# A Minibinder for a Bacterial Lactoylglutathione Lyase Family Enzyme

The target is a bacterial catechol 2,3-dioxygenase-like enzyme of the lactoylglutathione lyase family.

Target sequence: MPIHFHHVLLAAHDKAEAATFLAWLFGLNAPTFWGPFATVYLEDGTHIQFAKPETESIQMQHVAFLVDNRTFDEIYGRMLTSQLDHWADPQMTLPGQVNTHHGGRGVYFKDPTGHGLEIITRLPSS

Starting binder sequence: SIRMKMTRENFEVFERGVEKLGARIVTARFNDKGEVIFTYEVSDELKETIKALIRYFYRKLNQ

Predicted complex (target, then binder):
């Protein structure tokens, strides 16, 4: 069944800030700008686009990223270095903590717009 | 120049990320108040991108 996830669009108050924050935090290449979009490419060719909507109100989304242990350590280190608020839980009640669900690690944080982001390390085949 | 509350260790991490995004830190010094004062250089193509990142960190770290 050859269906693959390719990209998602997230609304942003400031698309350059949102895209650059993510690229910096994840250690990715600088965003590209084309038309209304600021785009951050992941290493597998999938990407996240940011665009400013016509409305002032943005409905917050949740996006999770599966990363290996080395990448988790690198991102979490940058989170601590930048004093990025983060939580072990999606309700954001356990500040400054990482969870160990399903034998891996996970952590929640917010992007500059307020979208809920998450990195997790549980590999599909482990 | 830009002033941020940041340790030397944290600035090294910040700098590596800024350089990966295409900017270069030109000067940096640390004062007795736990702040780094730095300048950077970036191509015209990436200027908006790096300014957005610096703006984010400035807001977040300067209280």
């Amino acid at each position: 069944m050859p269906i693959h996830f390719h990209h998602v669009l997230l609304a942003a108050h400031d698309k350059a800030e949102a895209a650059t924050f993510l690229a910096w935090l994840f250690g990715l290449n600088a965003p590209t700008f084309w038309g209304p979009f600021a785009t951050v490419y992941l290493e597998d060719g999938t990407h996240i686009q940011f665009a400013k909507p016509e409305t002032e109100s943005i409905q917050m989304q949740h996006v999770a990223f599966l990363v290996d242990n080395r990448t988790f350590d690198e991102i979490y280190g940058r989170m601590l270095t930048s004093q990025l608020d983060h939580w072990a839980d999606p309700q954001m009640t356990l500040p400054g903590q990482v969870n160990t669900h399903h034998g891996g690690r996970g952590v929640y944080f917010k992007d500059p717009t307020g979208h809920g982001l998450e990195i997790i390390t549980r590999l599909p085949s482990s | 120049s830009i002033r941020m509350k940041m340790t030397r260790e944290n600035f090294e991490v910040f700098e590596r990320g800024v350089e990966k995004l295409g900017a270069r830190i030109v000067t940096a010094r640390f004062n007795d108040k736990g702040e780094v004062i730095f300048t950077y250089e970036v191509s015209d193509e990436l200027k908006e991108t790096i300014k957005a990142l610096i703006r984010y960190f400035y807001r977040k770290l300067n209280q």

All structures and binding changes described here are computational predictions, not laboratory observations.

## The binder's helices, from the target's Ala30 to Thr81

What happens with Leu46→Ala, in the binder's second helix?

Result: The mutant is superior by the score and becomes the incumbent. Leu46 only grazes the target's Ala30, and alanine makes no lasting contact. The binder's Glu48 now reaches the target's Phe33, while its Leu21 and Ala52 lose the target's Ala23 and Glu17, respectively. Removing bulk may let the helix settle differently.

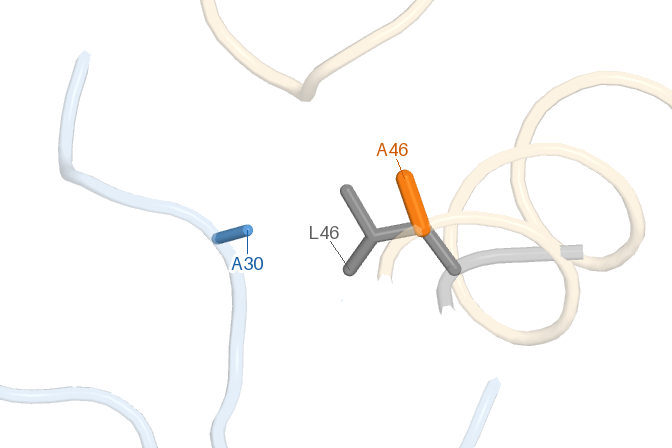
Leu46→Ala near the target's Ala30, with the old side chain gray, the new one orange and target residues blue. In every panel, a dashed line is a polar contact in that particular model; the discussion ignores those that don't recur across predictions.

How does Phe14→Val/Ala52→Tyr, one mutation in each binder helix, compare?

Result: It is far inferior by the score, and no reliable bound arrangement is predicted. In the incumbent, Phe14 brushes the target's Trp24 and Thr81, and Ala52 rests against the target's Ala16 and Thr20. Tyrosine may be too large there, or losing phenylalanine may loosen the binder's core; the pair cannot tell us which.

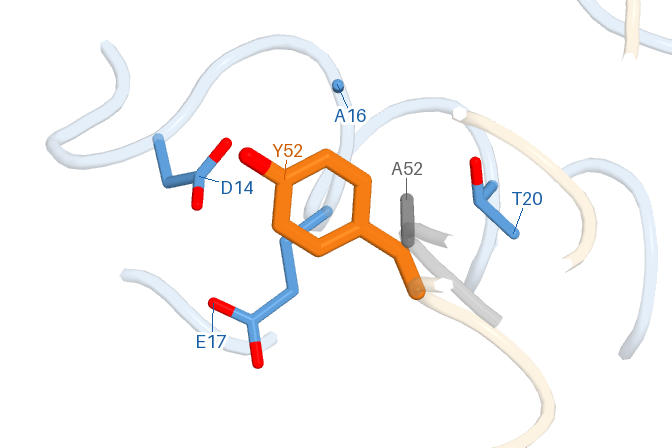
Ala52→Tyr with the target's Asp14, Ala16, Glu17 and Thr20.

What does Asn10→Gln do in the binder's first helix?

Result: By the score, this mutant is superior, and it takes over as incumbent. Asparagine simply lies against the target's Thr81, whereas glutamine also forms a hydrogen bond to that residue's backbone. One extra methylene probably brings the amide within reach, outweighing a lost contact between the binder's Lys20 and the target's Gly27.

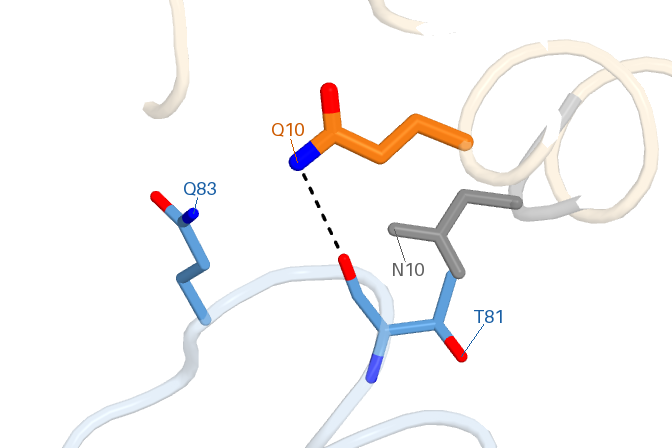
Asn10→Gln beside the target's Thr81 and Gln83.

What about Glu9→Ala, next door on the binder?

Result: The score is about level, so the incumbent stays. Glutamate leans on the target's Thr81, which alanine only skims. That contact appears to contribute little.

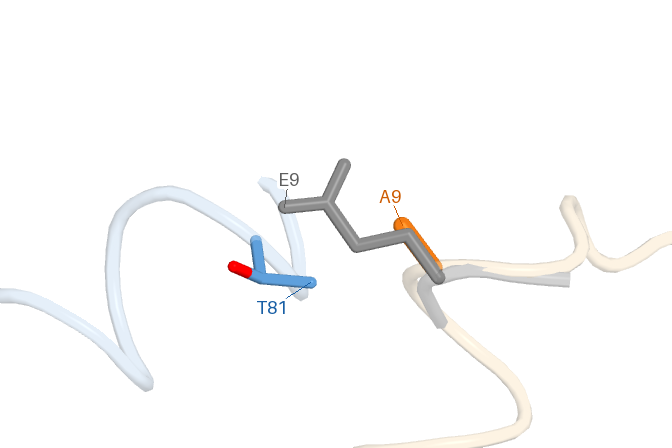
Glu9→Ala near the target's Thr81.

## The surface around the target's Ala16, Thr20 and Trp24

How does the binder respond to Ala52→Ser in its second helix?

Result: The mutant is far inferior by the score. Serine touches the target's Ala16 and Thr20 just as alanine does, and the binder's Lys20 regains the target's Gly27, so the contacts do not explain the drop. Burying a hydroxyl without a partner may be costly, and serine also favors helices less than alanine.

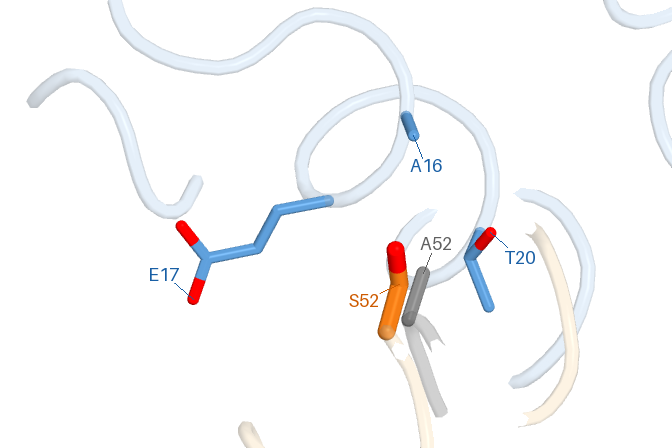
Ala52→Ser facing the target's Ala16, Glu17 and Thr20.

Where does Gln10→Leu/Leu21→Val, both in the binder's first helix, stand?

Result: By the score, it is far inferior to the incumbent. Leu10 touches the target's Thr81 and Ser82, but its side chain cannot form glutamine's hydrogen bond. Val21 keeps the target's Ala30 but loses Trp24, and the binder's Thr49 leaves the target's Thr20. Either mutation could be responsible.

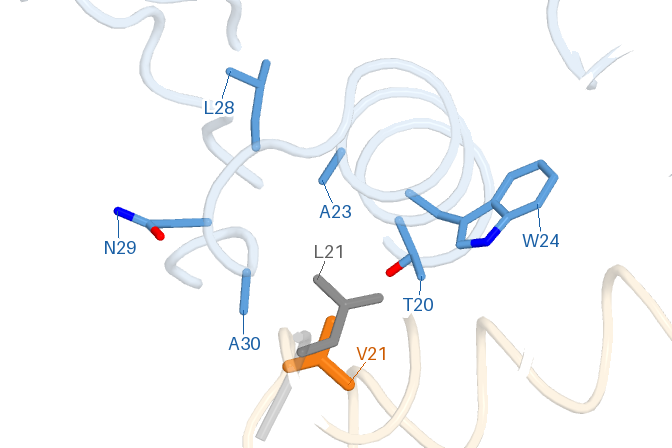
Leu21→Val with the target's Thr20, Ala23, Trp24, Leu28, Asn29 and Ala30.

What comes of Val13→Leu/Lys51→Glu, in the binder's first and second helices?

Result: This mutant is superior by the score, and both mutations enter the incumbent. Leu13 keeps valine's contacts with the target's Trp24 and Thr81 and adds Arg78, although the binder's Leu21 loses Trp24. Neither residue at position 51 holds a contact with the target. Fuller nonpolar packing is a plausible cause, but the charge reversal could also matter, and neither mutation is tested alone.

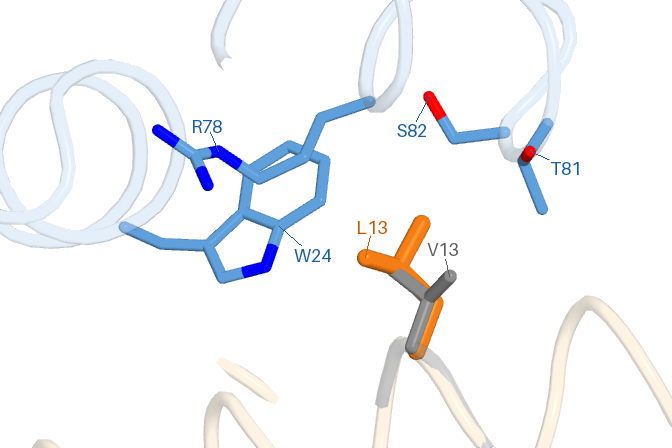
Val13→Leu among the target's Trp24, Arg78, Thr81 and Ser82.

What is the effect of Leu21→Ser in the binder's first helix?

Result: The score rates it far inferior. Leucine sits against the target's Ala30, which serine hardly reaches, and new contacts from the binder's Lys20 to the target's Gly27 and Leu28 do not compensate. Taken with the valine mutant, this suggests that the position needs leucine's nonpolar reach.

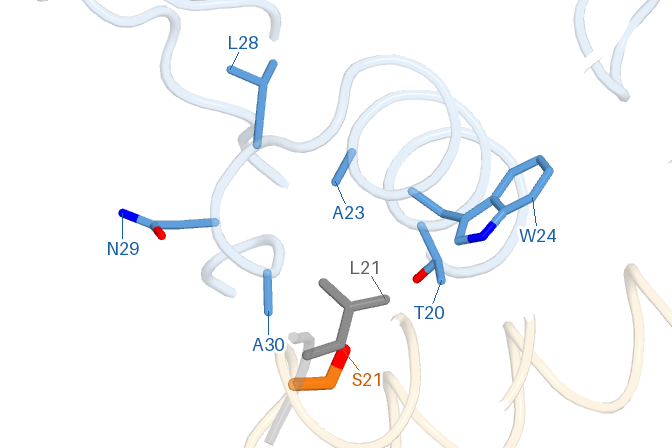
Leu21→Ser with the target's Thr20, Ala23, Trp24, Leu28, Asn29 and Ala30.

How does Gly17→Ala/Glu48→Asp, again spanning the binder's two helices, fare?

Result: It is inferior by the score. Ala17 meets the target's Trp24 more fully than glycine does, and the binder's Ala52 regains the target's Glu17. The shorter Asp48, however, keeps the target's Phe33 while losing Ala16. Lost reach at 48 or crowding at 17 could account for the decline.

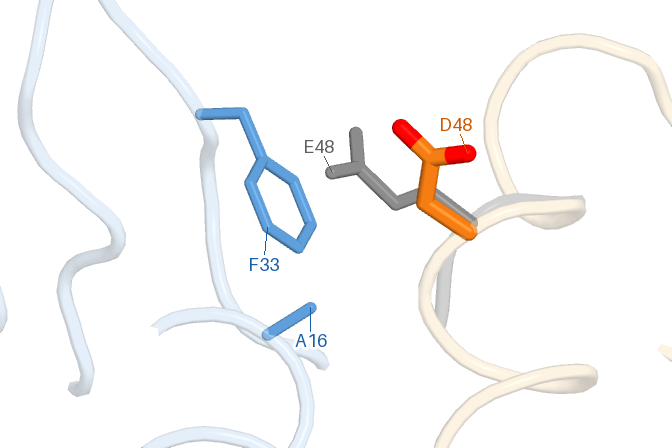
Glu48→Asp near the target's Ala16 and Phe33.

What follows from Glu9→Asp/Tyr56→Arg, in the binder's first and second helices?

Result: The pair is far inferior by the score. Asp9 loses the target's Thr81. Tyr56 nestles among the target's Glu17, Phe21, Trp24 and Pro112; arginine forms a salt bridge to Glu17 and keeps Phe21, but gives up the other two. Since alanine is tolerated at 9, losing the aromatic ring is the likelier cause, though it is not isolated.

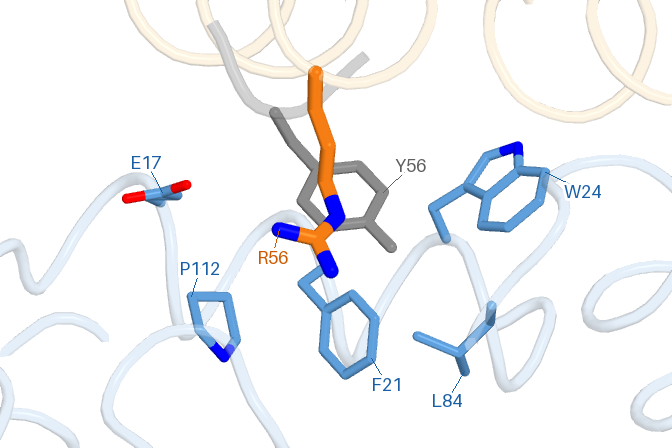
Tyr56→Arg among the target's Glu17, Phe21, Trp24, Leu84 and Pro112.

What does Thr49→Trp do in the binder's second helix?

Result: By the score, the mutant is far inferior. Threonine touches only the target's Thr20, while tryptophan adds Ala30, Pro31 and Phe33. The binder's Ala52 trades the target's Thr20 for Glu17, and the binder's Lys20 gains the target's Gly27 and Leu28. The large ring may push the helix out of its seat, so more contacts need not mean a better fit.

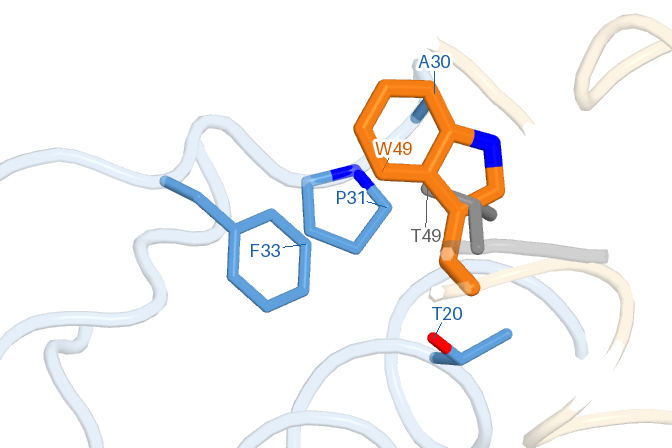
Thr49→Trp with the target's Thr20, Ala30, Pro31 and Phe33.

And Thr49→Ile/Arg55→Tyr, both in that same binder helix?

Result: This mutant is far inferior by the score, and its placement on the target is too uncertain to assign contacts. In the incumbent, Thr49 meets the target's Thr20 and Arg55 forms a salt bridge with the target's Asp14. Tyrosine cannot supply that charge, but isoleucine's share of the loss is unknown.

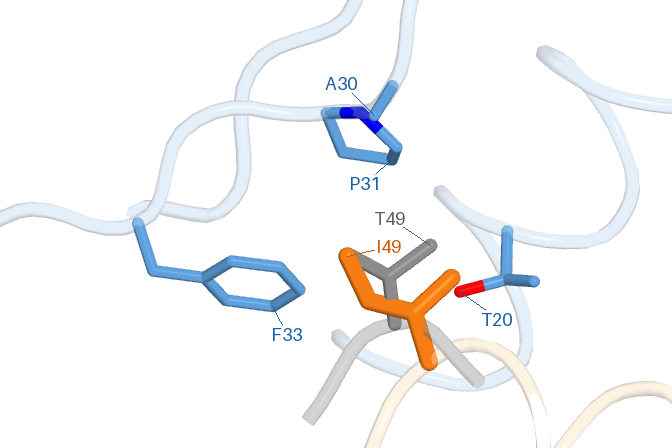
Thr49→Ile with the target's Thr20, Ala30, Pro31 and Phe33.

## The rim, at the target's Thr81, Gly27 and Asp14

How does Glu9→Ala, in the binder's first helix, compare with the present incumbent?

Result: The two are about equal by the score, and Glu9 stays. Once again, contact with the target's Thr81 thins to a light touch, apparently at little cost.

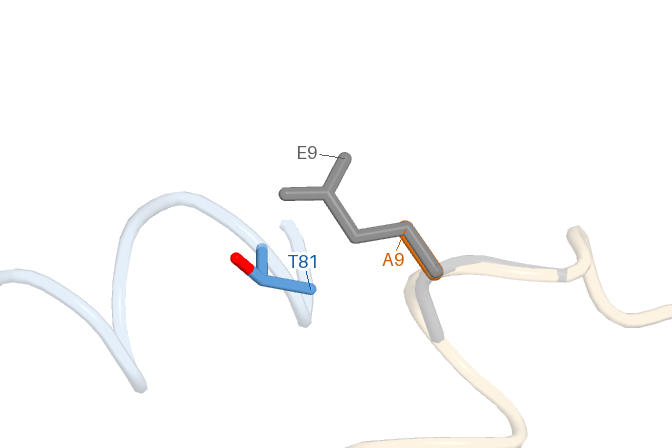
Glu9→Ala beside the target's Thr81.

What happens with Lys20→Ile, further along that binder helix?

Result: The score marks it as far inferior. Lysine brushes the target's loop at Gly27, Leu28 and Asn29, while isoleucine brushes only Leu28. Such faint contacts hardly explain so large a drop. A branched, nonpolar side chain may suit this edge less well than a flexible, charged one.

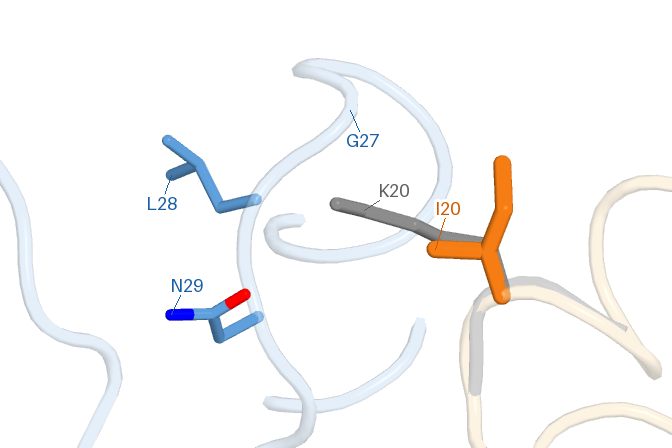
Lys20→Ile near the target's Gly27, Leu28 and Asn29.

What does Arg55→Tyr do alone in the binder's second helix?

Result: The mutant is far inferior by the score. The salt bridge to the target's Asp14 disappears, and tyrosine finds no lasting partner. The binder's Tyr56 also loses the target's Glu17 and Pro112, although the binder's Lys20 gains the target's Leu28. The charge pair seems to hold this stretch of helix in place, and its loss could suffice to explain the earlier double mutant.

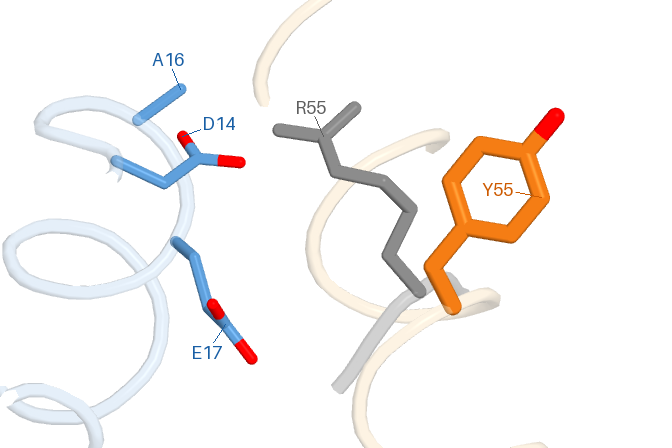
Arg55→Tyr with the target's Asp14, Ala16 and Glu17.

How does Leu13→Lys fare in the binder's first helix?

Result: It is far inferior to the incumbent by the score. Lysine keeps the target's Arg78 and Thr81 but exchanges Trp24 for Gly77. The binder's Lys60 loses its hydrogen bond to the backbone of the target's Gln83, while the binder's Lys20 and Leu21 gain contacts. Placing a positive charge beside Arg78, where valine and leucine offer nonpolar surface, is probably unfavorable.

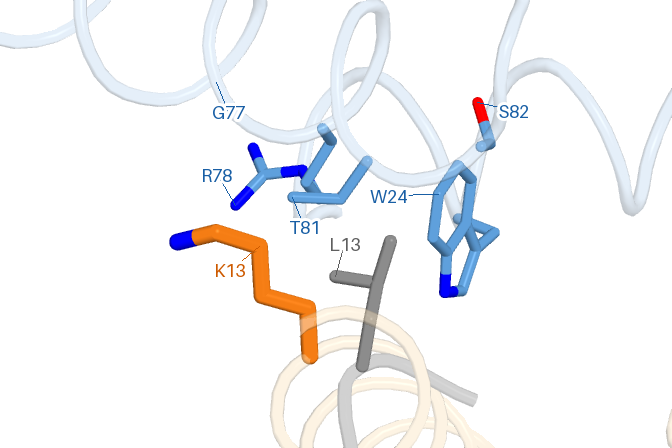
Leu13→Lys among the target's Trp24, Gly77, Arg78, Thr81 and Ser82.

What about Gln10→Asp, one turn earlier in the binder?

Result: By the score, this mutant is far inferior. Aspartate still touches the target's Thr81 but loses the backbone hydrogen bond. The binder's Glu9 leaves Thr81, and its Leu13 leaves the target's Trp24 and Arg78, although the binder's Lys20 and Leu21 gain contacts. Of the four residues tried here, only glutamine seems to combine the necessary length with a hydrogen-bond donor.

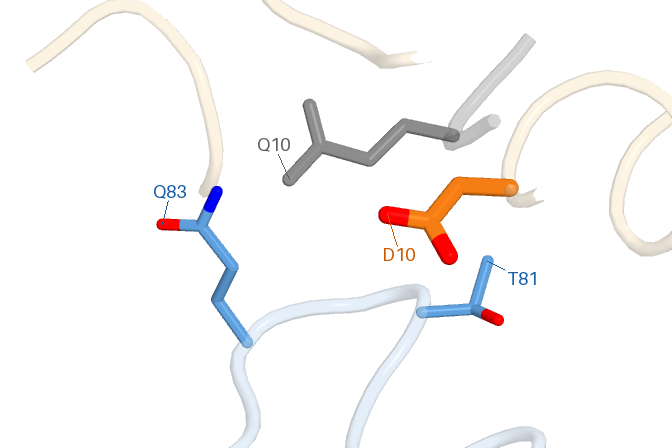
Gln10→Asp beside the target's Thr81 and Gln83.

What is the effect of Lys20→Arg in the binder's first helix?

Result: The score is essentially unchanged, and lysine stays. Where lysine only skims the loop, arginine rests on the target's Gly27 and hydrogen-bonds to the backbone of Trp24, which the binder's Leu21 also touches again. Arginine comes close to the target's Arg78, however, and repulsion may cancel the gains.

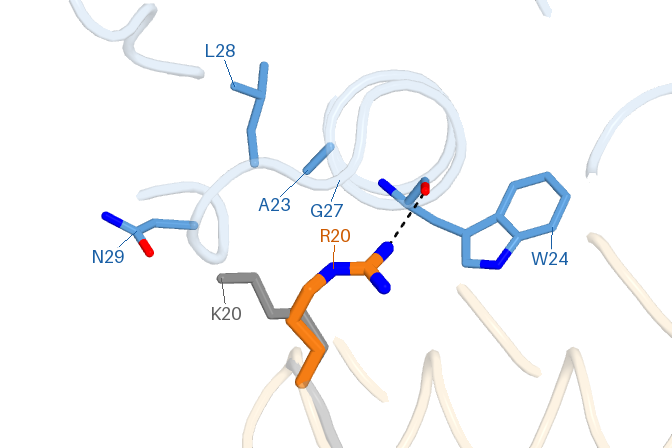
Lys20→Arg with the target's Ala23, Trp24, Gly27, Leu28 and Asn29.

## The binder's first strand

What does Arg3→Lys do in this strand?

Result: The mutant is comparable by the score and is not adopted. Neither side chain holds a contact with the target, and the positive charge is preserved.

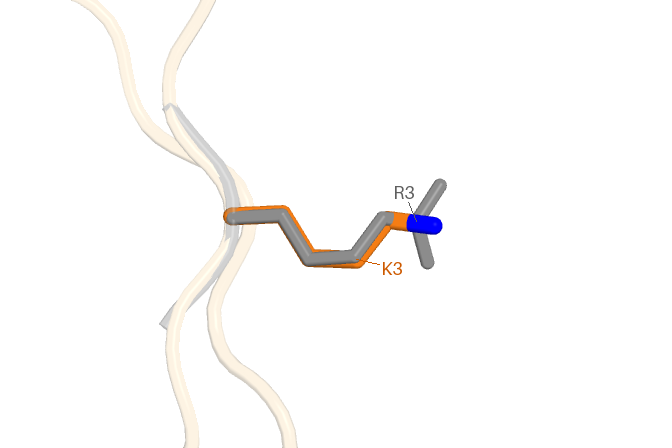
Arg3→Lys, with no target residue close enough to be drawn.

## What this target wants

The best design carries Asn10→Gln/Val13→Leu/Leu46→Ala/Lys51→Glu. It is far superior to the start by the score, and its interface is predicted with confidence.

Final binder sequence: SIRMKMTREQFELFERGVEKLGARIVTARFNDKGEVIFTYEVSDEAKETIEALIRYFYRKLNQ

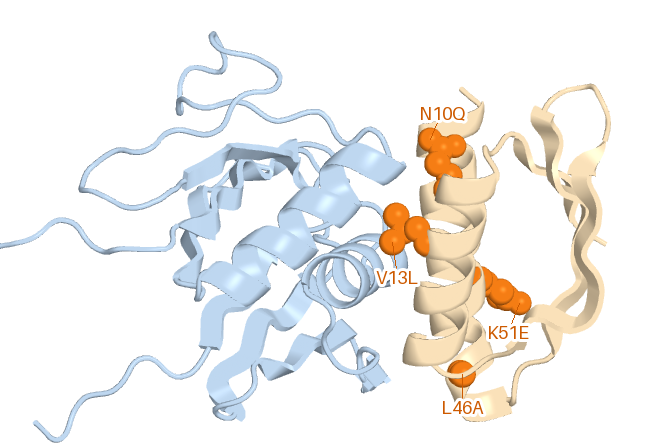
The final complex, with the target pale blue, the binder pale orange and the side chains that differ from the start as orange spheres.

The predictions favor nonpolar cover for the target's Trp24, supplied by the binder's Leu13, Leu53, Tyr56 and Phe57, with the tyrosine also reaching the target's Phe21 and Pro112. They favor leucine at binder position 21, against the target's Ala30. Small side chains suit the binder's second helix at Ala46 and where Thr49 and Ala52 face the target's Thr20.

Around this center, the predictions favor well-placed polar groups. The binder's Gln10 bonds to the backbone of the target's Thr81, and its Arg55 pairs with the target's Asp14. The binder's Arg59 pairs with the target's Glu17, and its Lys60 bonds to the backbone of the target's Gln83, though these two, like Leu53 and Phe57, are untested by mutation. Binder position 20 accepts lysine or arginine, and positions 3 and 9 tolerate lysine and alanine, respectively.

In the binder, the predictions argue against tryptophan at 49, serine at 21 or 52, lysine at 13, aspartate at 10, isoleucine at 20 and giving up the salt bridge at 55. With less certainty, because the evidence comes from double mutants, they also favor keeping Phe14, Gly17, Glu48 and Tyr56.